# A nanobody interface with UPF0250 protein MESMUL_06280

Target, the UPF0250 protein MESMUL_06280 from Sutterellaceae (possibly one domain of it): MASSDSEKLLKFPSLFPIKVVGVAREGFTSEIHACVLDLVPDFDPESLENRLSSKGNYQSVTVRVIAQSQEHLDQIYLALNKIDGVKFIL

Starting nanobody (VHH), 117 residues: QVQLQESGGGLVEAGGSLRLSCLGSGLTSSFHTEGWFRQAPGKEREFVASIVRVIGLTNYADSVKGRFTISRDNAKNTVYLQMSSLKPEDTAVYYCAGFLPAGNSVWGQGTQVTVSS

A model of the two together, with the target as the first chain:
Amino acid sequence: MASSDSEKLLKFPSLFPIKVVGVAREGFTSEIHACVLDLVPDFDPESLENRLSSKGNYQSVTVRVIAQSQEHLDQIYLALNKIDGVKFIL
Amino acid sequence: QVQLQESGGGLVEAGGSLRLSCLGSGLTSSFHTEGWFRQAPGKEREFVASIVRVIGLTNYADSVKGRFTISRDNAKNTVYLQMSSLKPEDTAVYYCAGFLPAGNSVWGQGTQVTVSS
Repeated sequence: MASSDSEKLLKFPSLFPIKVVGVAREGFTSEIHACVLDLVPDFDPESLENRLSSKGNYQSVTVRVIAQSQEHLDQIYLALNKIDGVKFIL
Repeated sequence: QVQLQESGGGLVEAGGSLRLSCLGSGLTSSFHTEGWFRQAPGKEREFVASIVRVIGLTNYADSVKGRFTISRDNAKNTVYLQMSSLKPEDTAVYYCAGFLPAGNSVWGQGTQVTVSS
């Protein structure tokens, strides 16, 4: 049971849904889209999902990326975290 | 099947500290992100802290920055939330969550934290 977390369980290449949550603003979605395109040239922009919170103060953008390796996935997370207004990434 | 169980909640005086634990069972190493959320009476569940498993990237709600620390012990398959300088407004049920690559999330049952003035 404890030993199950000692090995690499993430497989690559694989599709990863990444949810980016931040302060709602004009340009938030397009900046995330541009960031992902730079790192994931085969990204399908029609797979992008955008939601506002019930009060409209926060925005959730989900991108579905095919990551080639752990390093690639890490680069995507680090780049997304630098976008202005991002509060957390899931 | 993956399950999460929180512990470490309780009653504490303002200014005090608590450490919450979230023990995972099953294939928890398949989470790519883990986190803590909280819900106070009459309020919506809110984000507290998250950690990306491999690179250790952490994020914190503004209200807890500098006071709370999220960490992970891979050997014990446990995520921690170290809470310091606690305030009455930190009173809530605290939930841990794990986020799977397939977009599903797993949630614990919650642990009550009550901060008295």

## The site

The site combines a helical face of the target, including Gln70, Asp74, Tyr77, Leu78 and Asn81, with strands carrying Phe16, Pro17, Phe88 and Leu90. Numbering is sequential along each chain, with no antibody scheme applied.

At the start, the binder's CDR2 lies along the helical face, His32 of CDR1 meets target Tyr77 and Leu90, and CDR3 rests on target Phe16 and Leu90. The framework adds Phe47 against target Phe88, a salt bridge from Asp62 to target Lys87, and a hydrogen bond from Glu44 to target Ser54.

All structures and effects on binding here are computed predictions, not measurements. Each mutant is built on the incumbent, the best design so far, and compared with it. Substitutions are always in the binder.

## CDR3 near target Pro17

With Gly103Glu in CDR3, predicted affinity rises sharply. Glycine only grazes target Pro17, whereas glutamate packs against it and forms a salt bridge with target Arg64. The likely advantage is that one side chain does two jobs, its methylenes covering the proline ring and its carboxylate pairing with a positive charge. This mutant becomes the incumbent.

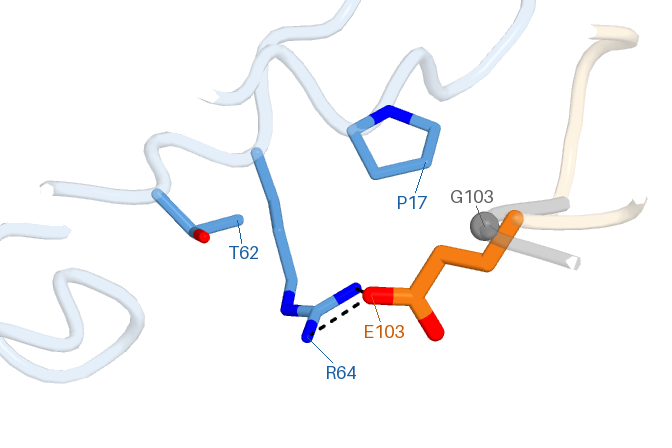
Gly103Glu beside target Pro17, Thr62 and Arg64, with the old residue in gray, the new side chain in orange and target residues in blue. In every panel, a dashed line is a polar contact in that particular model; the text counts only contacts that most of the models share.

## CDR2, CDR1 and the helical face

Arg53Lys, in CDR2, is inferior by the score. Arginine makes only glancing contact with target Lys8, and lysine keeps no consistent contact with the target. The charge is unchanged and so little is lost that the contacts do not explain the result. Arg53 stays.

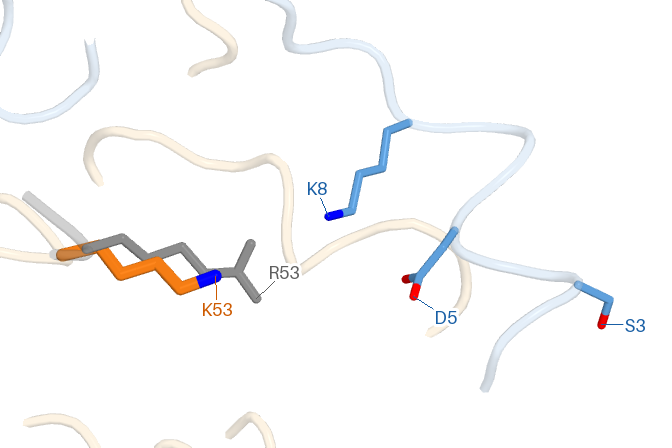
Arg53Lys with target Ser3, Asp5 and Lys8.

For His32Tyr/Val54Ser, which changes CDR1 and CDR2 together, computed binding goes up. His32 packs on target Leu73 and Tyr77 and hydrogen-bonds to Tyr77. Tyrosine keeps that packing, extends it to target Asp74, and hydrogen-bonds to both the side chain and backbone of Asp74 instead. At binder position 54, valine's packing against target Gln70 gives way to serine's hydrogen bonds with Gln70 and Asp74. Hydroxyl groups plausibly suit this polar patch, though neither substitution can be credited alone. Both pass into the incumbent.

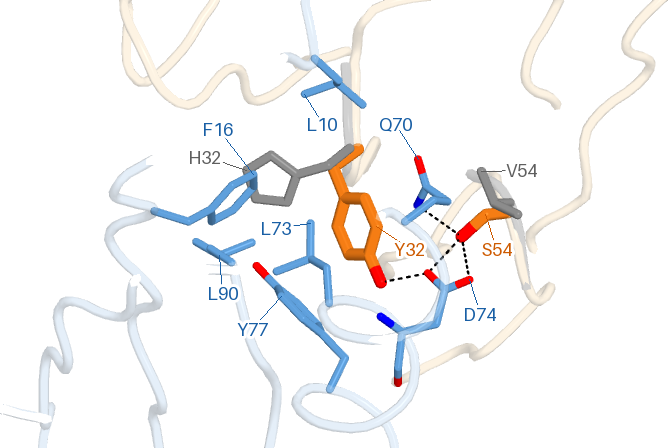
His32Tyr/Val54Ser with target residues including Gln70, Leu73, Asp74 and Tyr77.

Asn59Phe, in CDR2, leaves predicted affinity about where it was. Asparagine hydrogen-bonds to target Asn81 and packs on Lys87 and Phe88. Phenylalanine cannot make that bond but packs on target Asn81, Phe88 and Ile89, while binder Ser54 gains packing with target Gln70. Nonpolar contact may simply offset the lost hydrogen bond. The incumbent keeps Asn59.

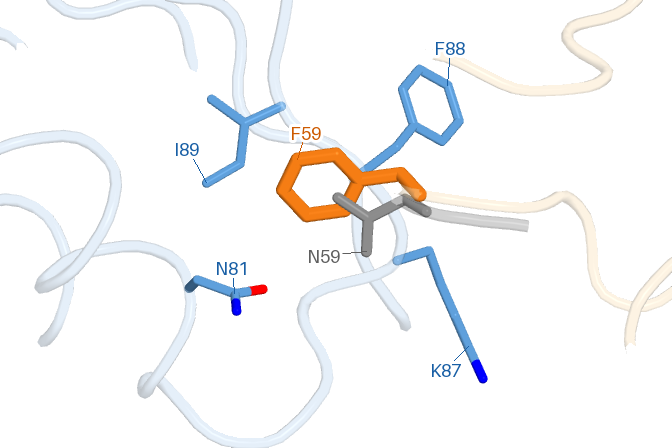
Asn59Phe with target Asn81, Lys87, Phe88 and Ile89.

With Leu57Arg, also in CDR2, the modelled interaction gets much weaker. Leucine sits against target Leu78 and Asn81. The mutant yields no reliable binding arrangement, so arginine's contacts cannot be described. A long, charged side chain is probably a poor match for a spot where leucine meets leucine, and Leu57 remains.

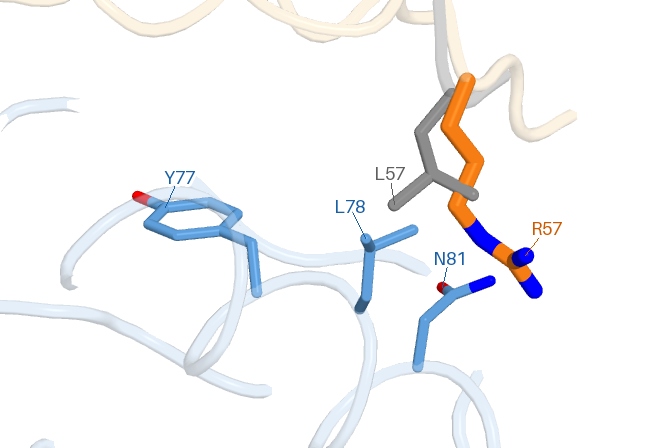
Leu57Arg, with the mutant laid onto the earlier design's pose, beside target Tyr77, Leu78 and Asn81.

## CDR3 and the target's strands

Phe99Tyr makes no real difference to computed binding. Either ring packs on target Leu90, and the added hydroxyl finds no partner on the target. Elsewhere, binder Tyr32 loses its packing on target Asp74. Phe99 is retained.

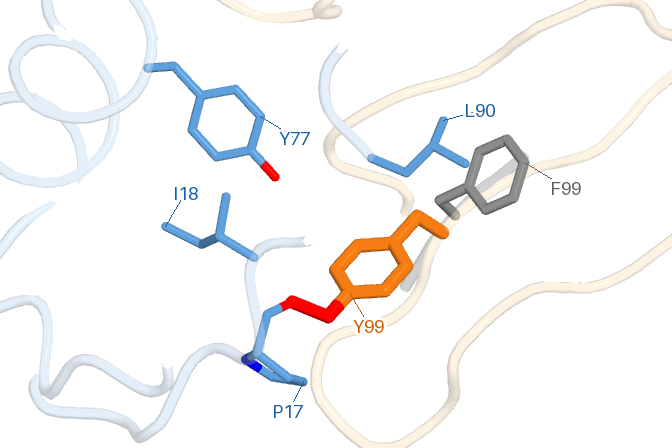
Phe99Tyr with target Pro17, Ile18, Tyr77 and Leu90.

Pro101Asn is far superior by the score. Proline packs on target Leu10 and Phe16, while asparagine packs on Phe16 and Pro17. Its neighbor, binder Ala102, gains contact with target Ile18 and Lys19. CDR1 gives something up: Ser30 loses its packing on target Leu9, and Tyr32 loses its packing on target Asp74 and its bond to that residue's backbone.

Proline restricts backbone geometry, so replacing it may let CDR3 settle more closely along the target strand. On that reading, a substitution can matter through the residue next door. This mutant is the new incumbent.

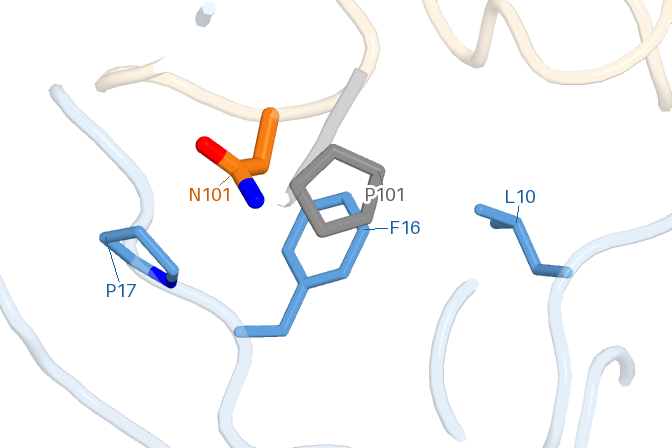
Pro101Asn with target Leu10, Phe16 and Pro17.

When Phe99Tyr is made on this new background, predicted affinity again holds level. Both rings still rest on target Leu90, so the change at position 101 seems to create no use for the hydroxyl. The incumbent is unchanged.

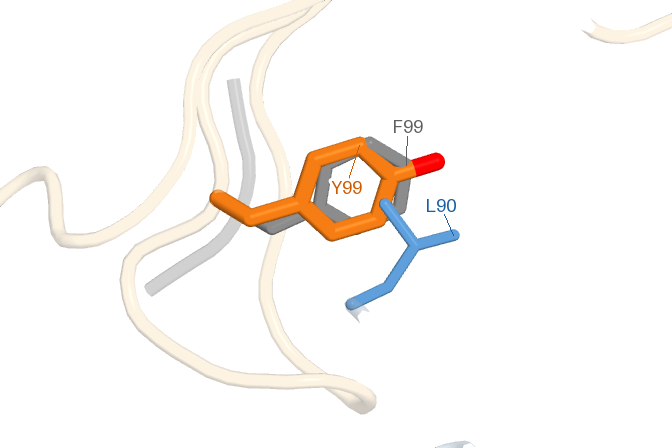
Phe99Tyr with target Leu90.

## Around target Lys8, Leu10 and Leu90

Ser30Arg, in CDR1, leaves the modelled interaction about as strong as before. Serine's link to target Lys8 is a hydrogen bond between the two backbones, and arginine replaces it with packing on Lys8. The exchange appears to be an even one, and Ser30 stays.

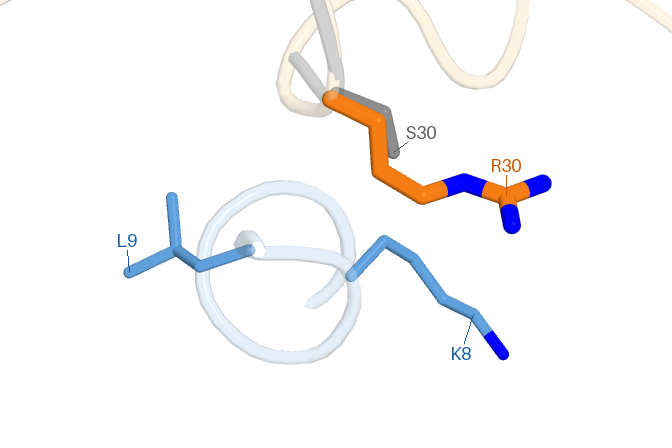
Ser30Arg with target Lys8 and Leu9.

Leu100Ile, in CDR3, is level with the incumbent by the score. Both isomers only brush target Leu10 and Phe16, so moving the branch point presumably has little to act on. Leu100 is kept.

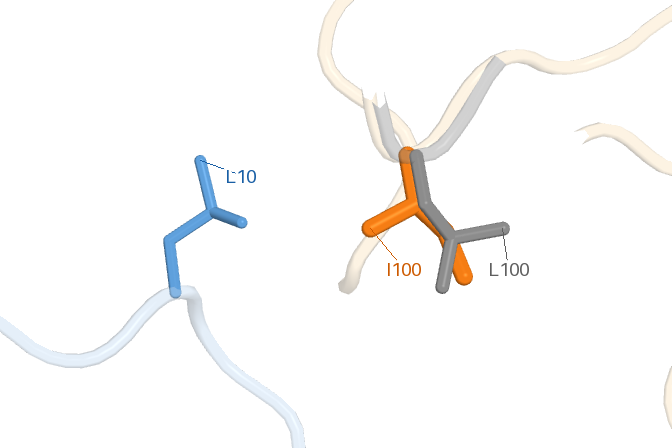
Leu100Ile with target Leu10.

With Phe99Ile, predicted affinity falls. Isoleucine still packs on target Leu90, which binder Phe37 now also touches, while binder Val52 loses contact with target Tyr77. Since phenylalanine and tyrosine perform alike here, a broad aromatic ring may fit against Leu90 better than a smaller, branched side chain. Phe99 remains.

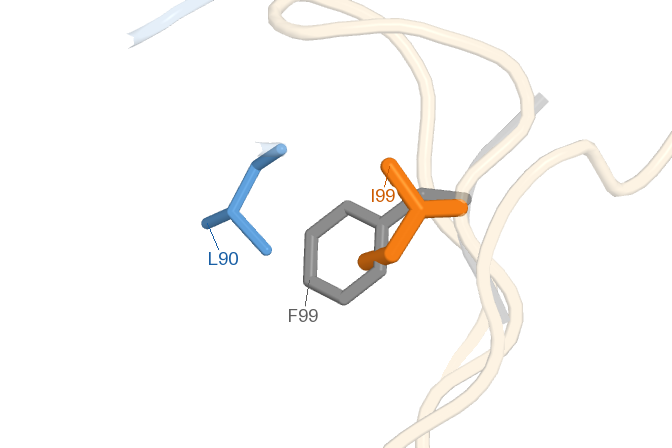
Phe99Ile with target Leu90.

Computed binding is essentially unchanged by Ser29Asp in CDR1. Serine packs on target Lys8 and hydrogen-bonds to its backbone. Aspartate instead packs on target Leu9 and brings its negative charge near target Glu7. That repulsion has no evident net cost, perhaps because this edge of the interface can rearrange. The substitution is not carried forward.

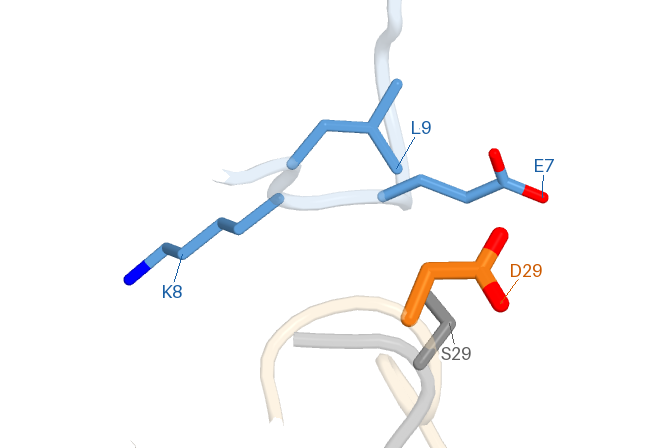
Ser29Asp with target Glu7, Lys8 and Leu9.

## The contact around binder position 32

Tyr32Met gives a predicted affinity close to the incumbent's. Tyrosine now packs on target Leu10, Phe16, Leu73 and Tyr77 and hydrogen-bonds to Asp74. Methionine retains Phe16, Leu73 and Tyr77 but gives up Leu10 and the hydrogen bond. This suggests that filling the nonpolar space matters more than the bond does. Tyr32 stays.

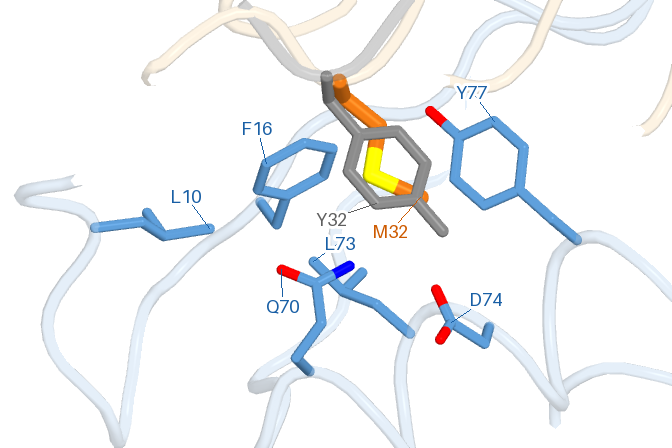
Tyr32Met with target Leu10, Phe16, Gln70, Leu73, Asp74 and Tyr77.

For Tyr32Asp, computed binding goes down. Aspartate packs on target Phe16 and Tyr77 and hydrogen-bonds to Tyr77, but it loses tyrosine's contacts with Leu10, Leu73 and Asp74. Binder Ser54 picks up packing on target Gln70. Unlike methionine, aspartate is short and charged, so it probably underfills the space while placing a carboxylate among nonpolar groups, not far from the target's own Asp74. The incumbent stands.

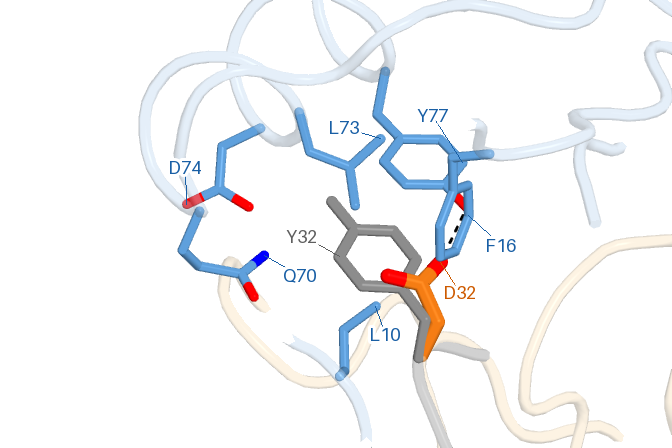
Tyr32Asp with target Leu10, Phe16, Gln70, Leu73, Asp74 and Tyr77.

## Contacts across the three loops

Predicted affinity is much lower for Leu57Ala/Asn101Ala. In CDR2, Ala57 gives up leucine's packing on target Leu78 and Asn81 and only skims Tyr77, to which binder Asn59 gains a hydrogen bond. In CDR3, Ala101 keeps target Phe16 but loses Pro17. Binder Ala102 also loses its backbone hydrogen bond to target Pro17 and its packing on Pro17 and Ile18. Two regions loosen at once, so the loss cannot be assigned to either substitution. Neither is kept.

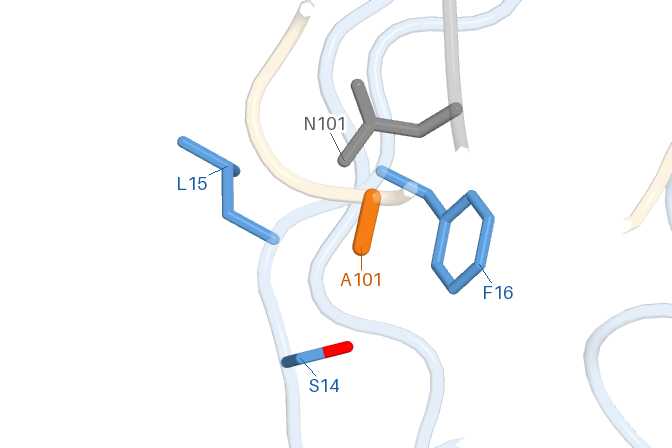
Asn101Ala, with the old binder laid onto the new pose, beside target Ser14, Leu15 and Phe16.

Ser30Glu/Tyr32Met, both in CDR1, produces no clear shift in computed binding. Glu30 trades serine's backbone bond with target Lys8 for packing on Lys8 and Leu9 and hydrogen bonds to the backbones of Leu9 and Leu10. Met32 again packs on target Phe16, Leu73 and Tyr77 without tyrosine's other contacts, and binder Ser54 gains packing on target Gln70. Because Tyr32Met alone is neutral, glutamate's new bonds appear to add little. The incumbent keeps Ser30 and Tyr32.

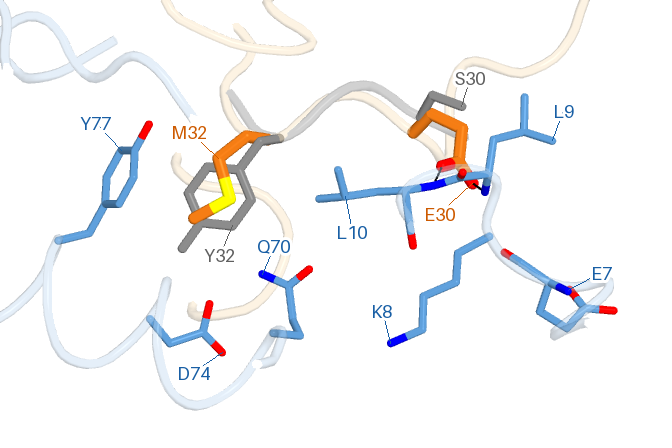
Ser30Glu/Tyr32Met with target residues including Lys8, Leu9, Leu10, Asp74 and Tyr77.

With Ser30Leu, the modelled interaction stays much the same. Leucine packs on target Lys8 and Leu9 in place of serine's backbone bond, and binder Val52 loses contact with target Tyr77. Positive, negative and nonpolar side chains all seem to be tolerated at position 30. Serine stays.

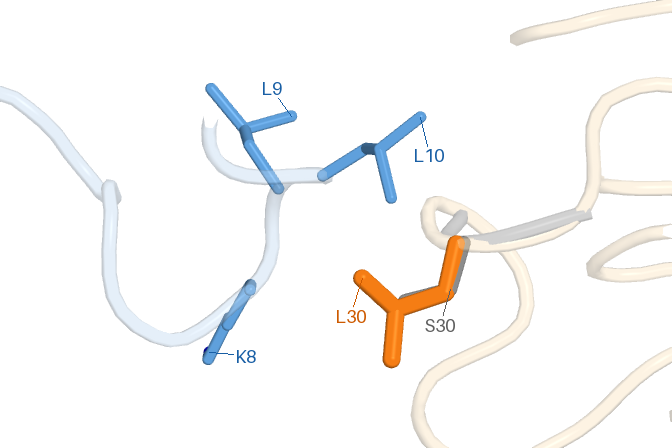
Ser30Leu with target Lys8, Leu9 and Leu10.

Ala102Val, in CDR3, has little effect on predicted affinity. Alanine packs on target Pro17, Ile18 and Lys19 and makes a backbone hydrogen bond with Pro17. Valine keeps the packing on Pro17 and Lys19 and reaches target Leu90, but loses Ile18 and the bond. In CDR1, Ser30 regains packing on target Leu9, and Tyr32 its bond to the backbone of target Asp74. Gains and losses appear to cancel, and Ala102 is retained.

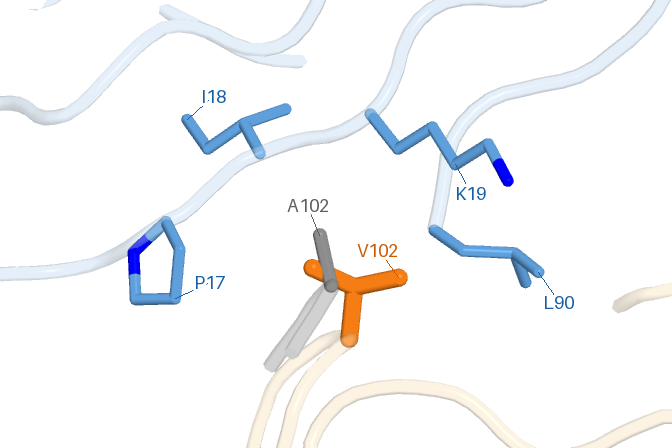
Ala102Val with target Pro17, Ile18, Lys19 and Leu90.

## What the target wants

The best design overall carries His32Tyr/Val54Ser/Pro101Asn/Gly103Glu. Its predicted affinity is far higher than that of the starting nanobody, and its interface is modelled with confidence.

Final sequence: QVQLQESGGGLVEAGGSLRLSCLGSGLTSSFYTEGWFRQAPGKEREFVASIVRSIGLTNYADSVKGRFTISRDNAKNTVYLQMSSLKPEDTAVYYCAGFLNAENSVWGQGTQVTVSS

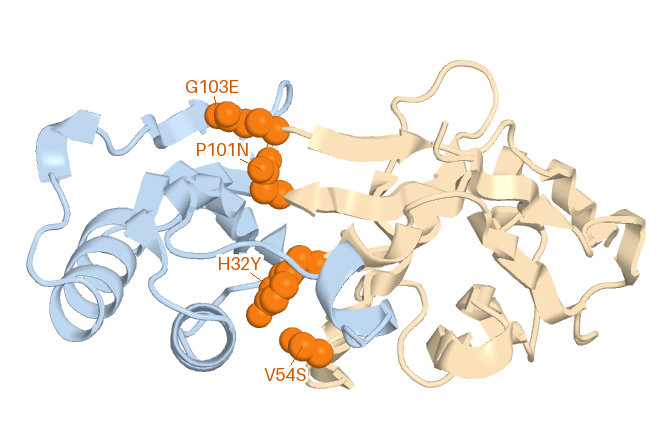
The whole final complex, with the target in pale blue, the binder in pale orange and the side chains that differ from the start as orange spheres.

Along the target's strands, the predictions favor a CDR3 that lies close against Phe16 through Lys19. The largest computed gains come from glutamate at binder position 103, pairing with target Arg64, and from asparagine in place of proline at 101. They also favor an aromatic ring at 99 against target Leu90, with alanine or valine at 102.

On the helical face, they favor a large, uncharged side chain at binder position 32, tyrosine or methionine, against target Phe16, Leu73 and Tyr77. Leucine is preferred at 57, against target Leu78 and Asn81. Serine at 54 bonds to target Gln70 and Asp74, although its benefit is seen only together with Tyr32. The framework contacts of Glu44, Phe47 and Asp62 persist but are untested.

Binder positions 29, 30, 59 and 100 accept the substitutions tried without a predicted gain. The predictions argue against arginine at 57, aspartate at 32, isoleucine at 99, lysine at 53, and trimming 57 and 101 to alanine together.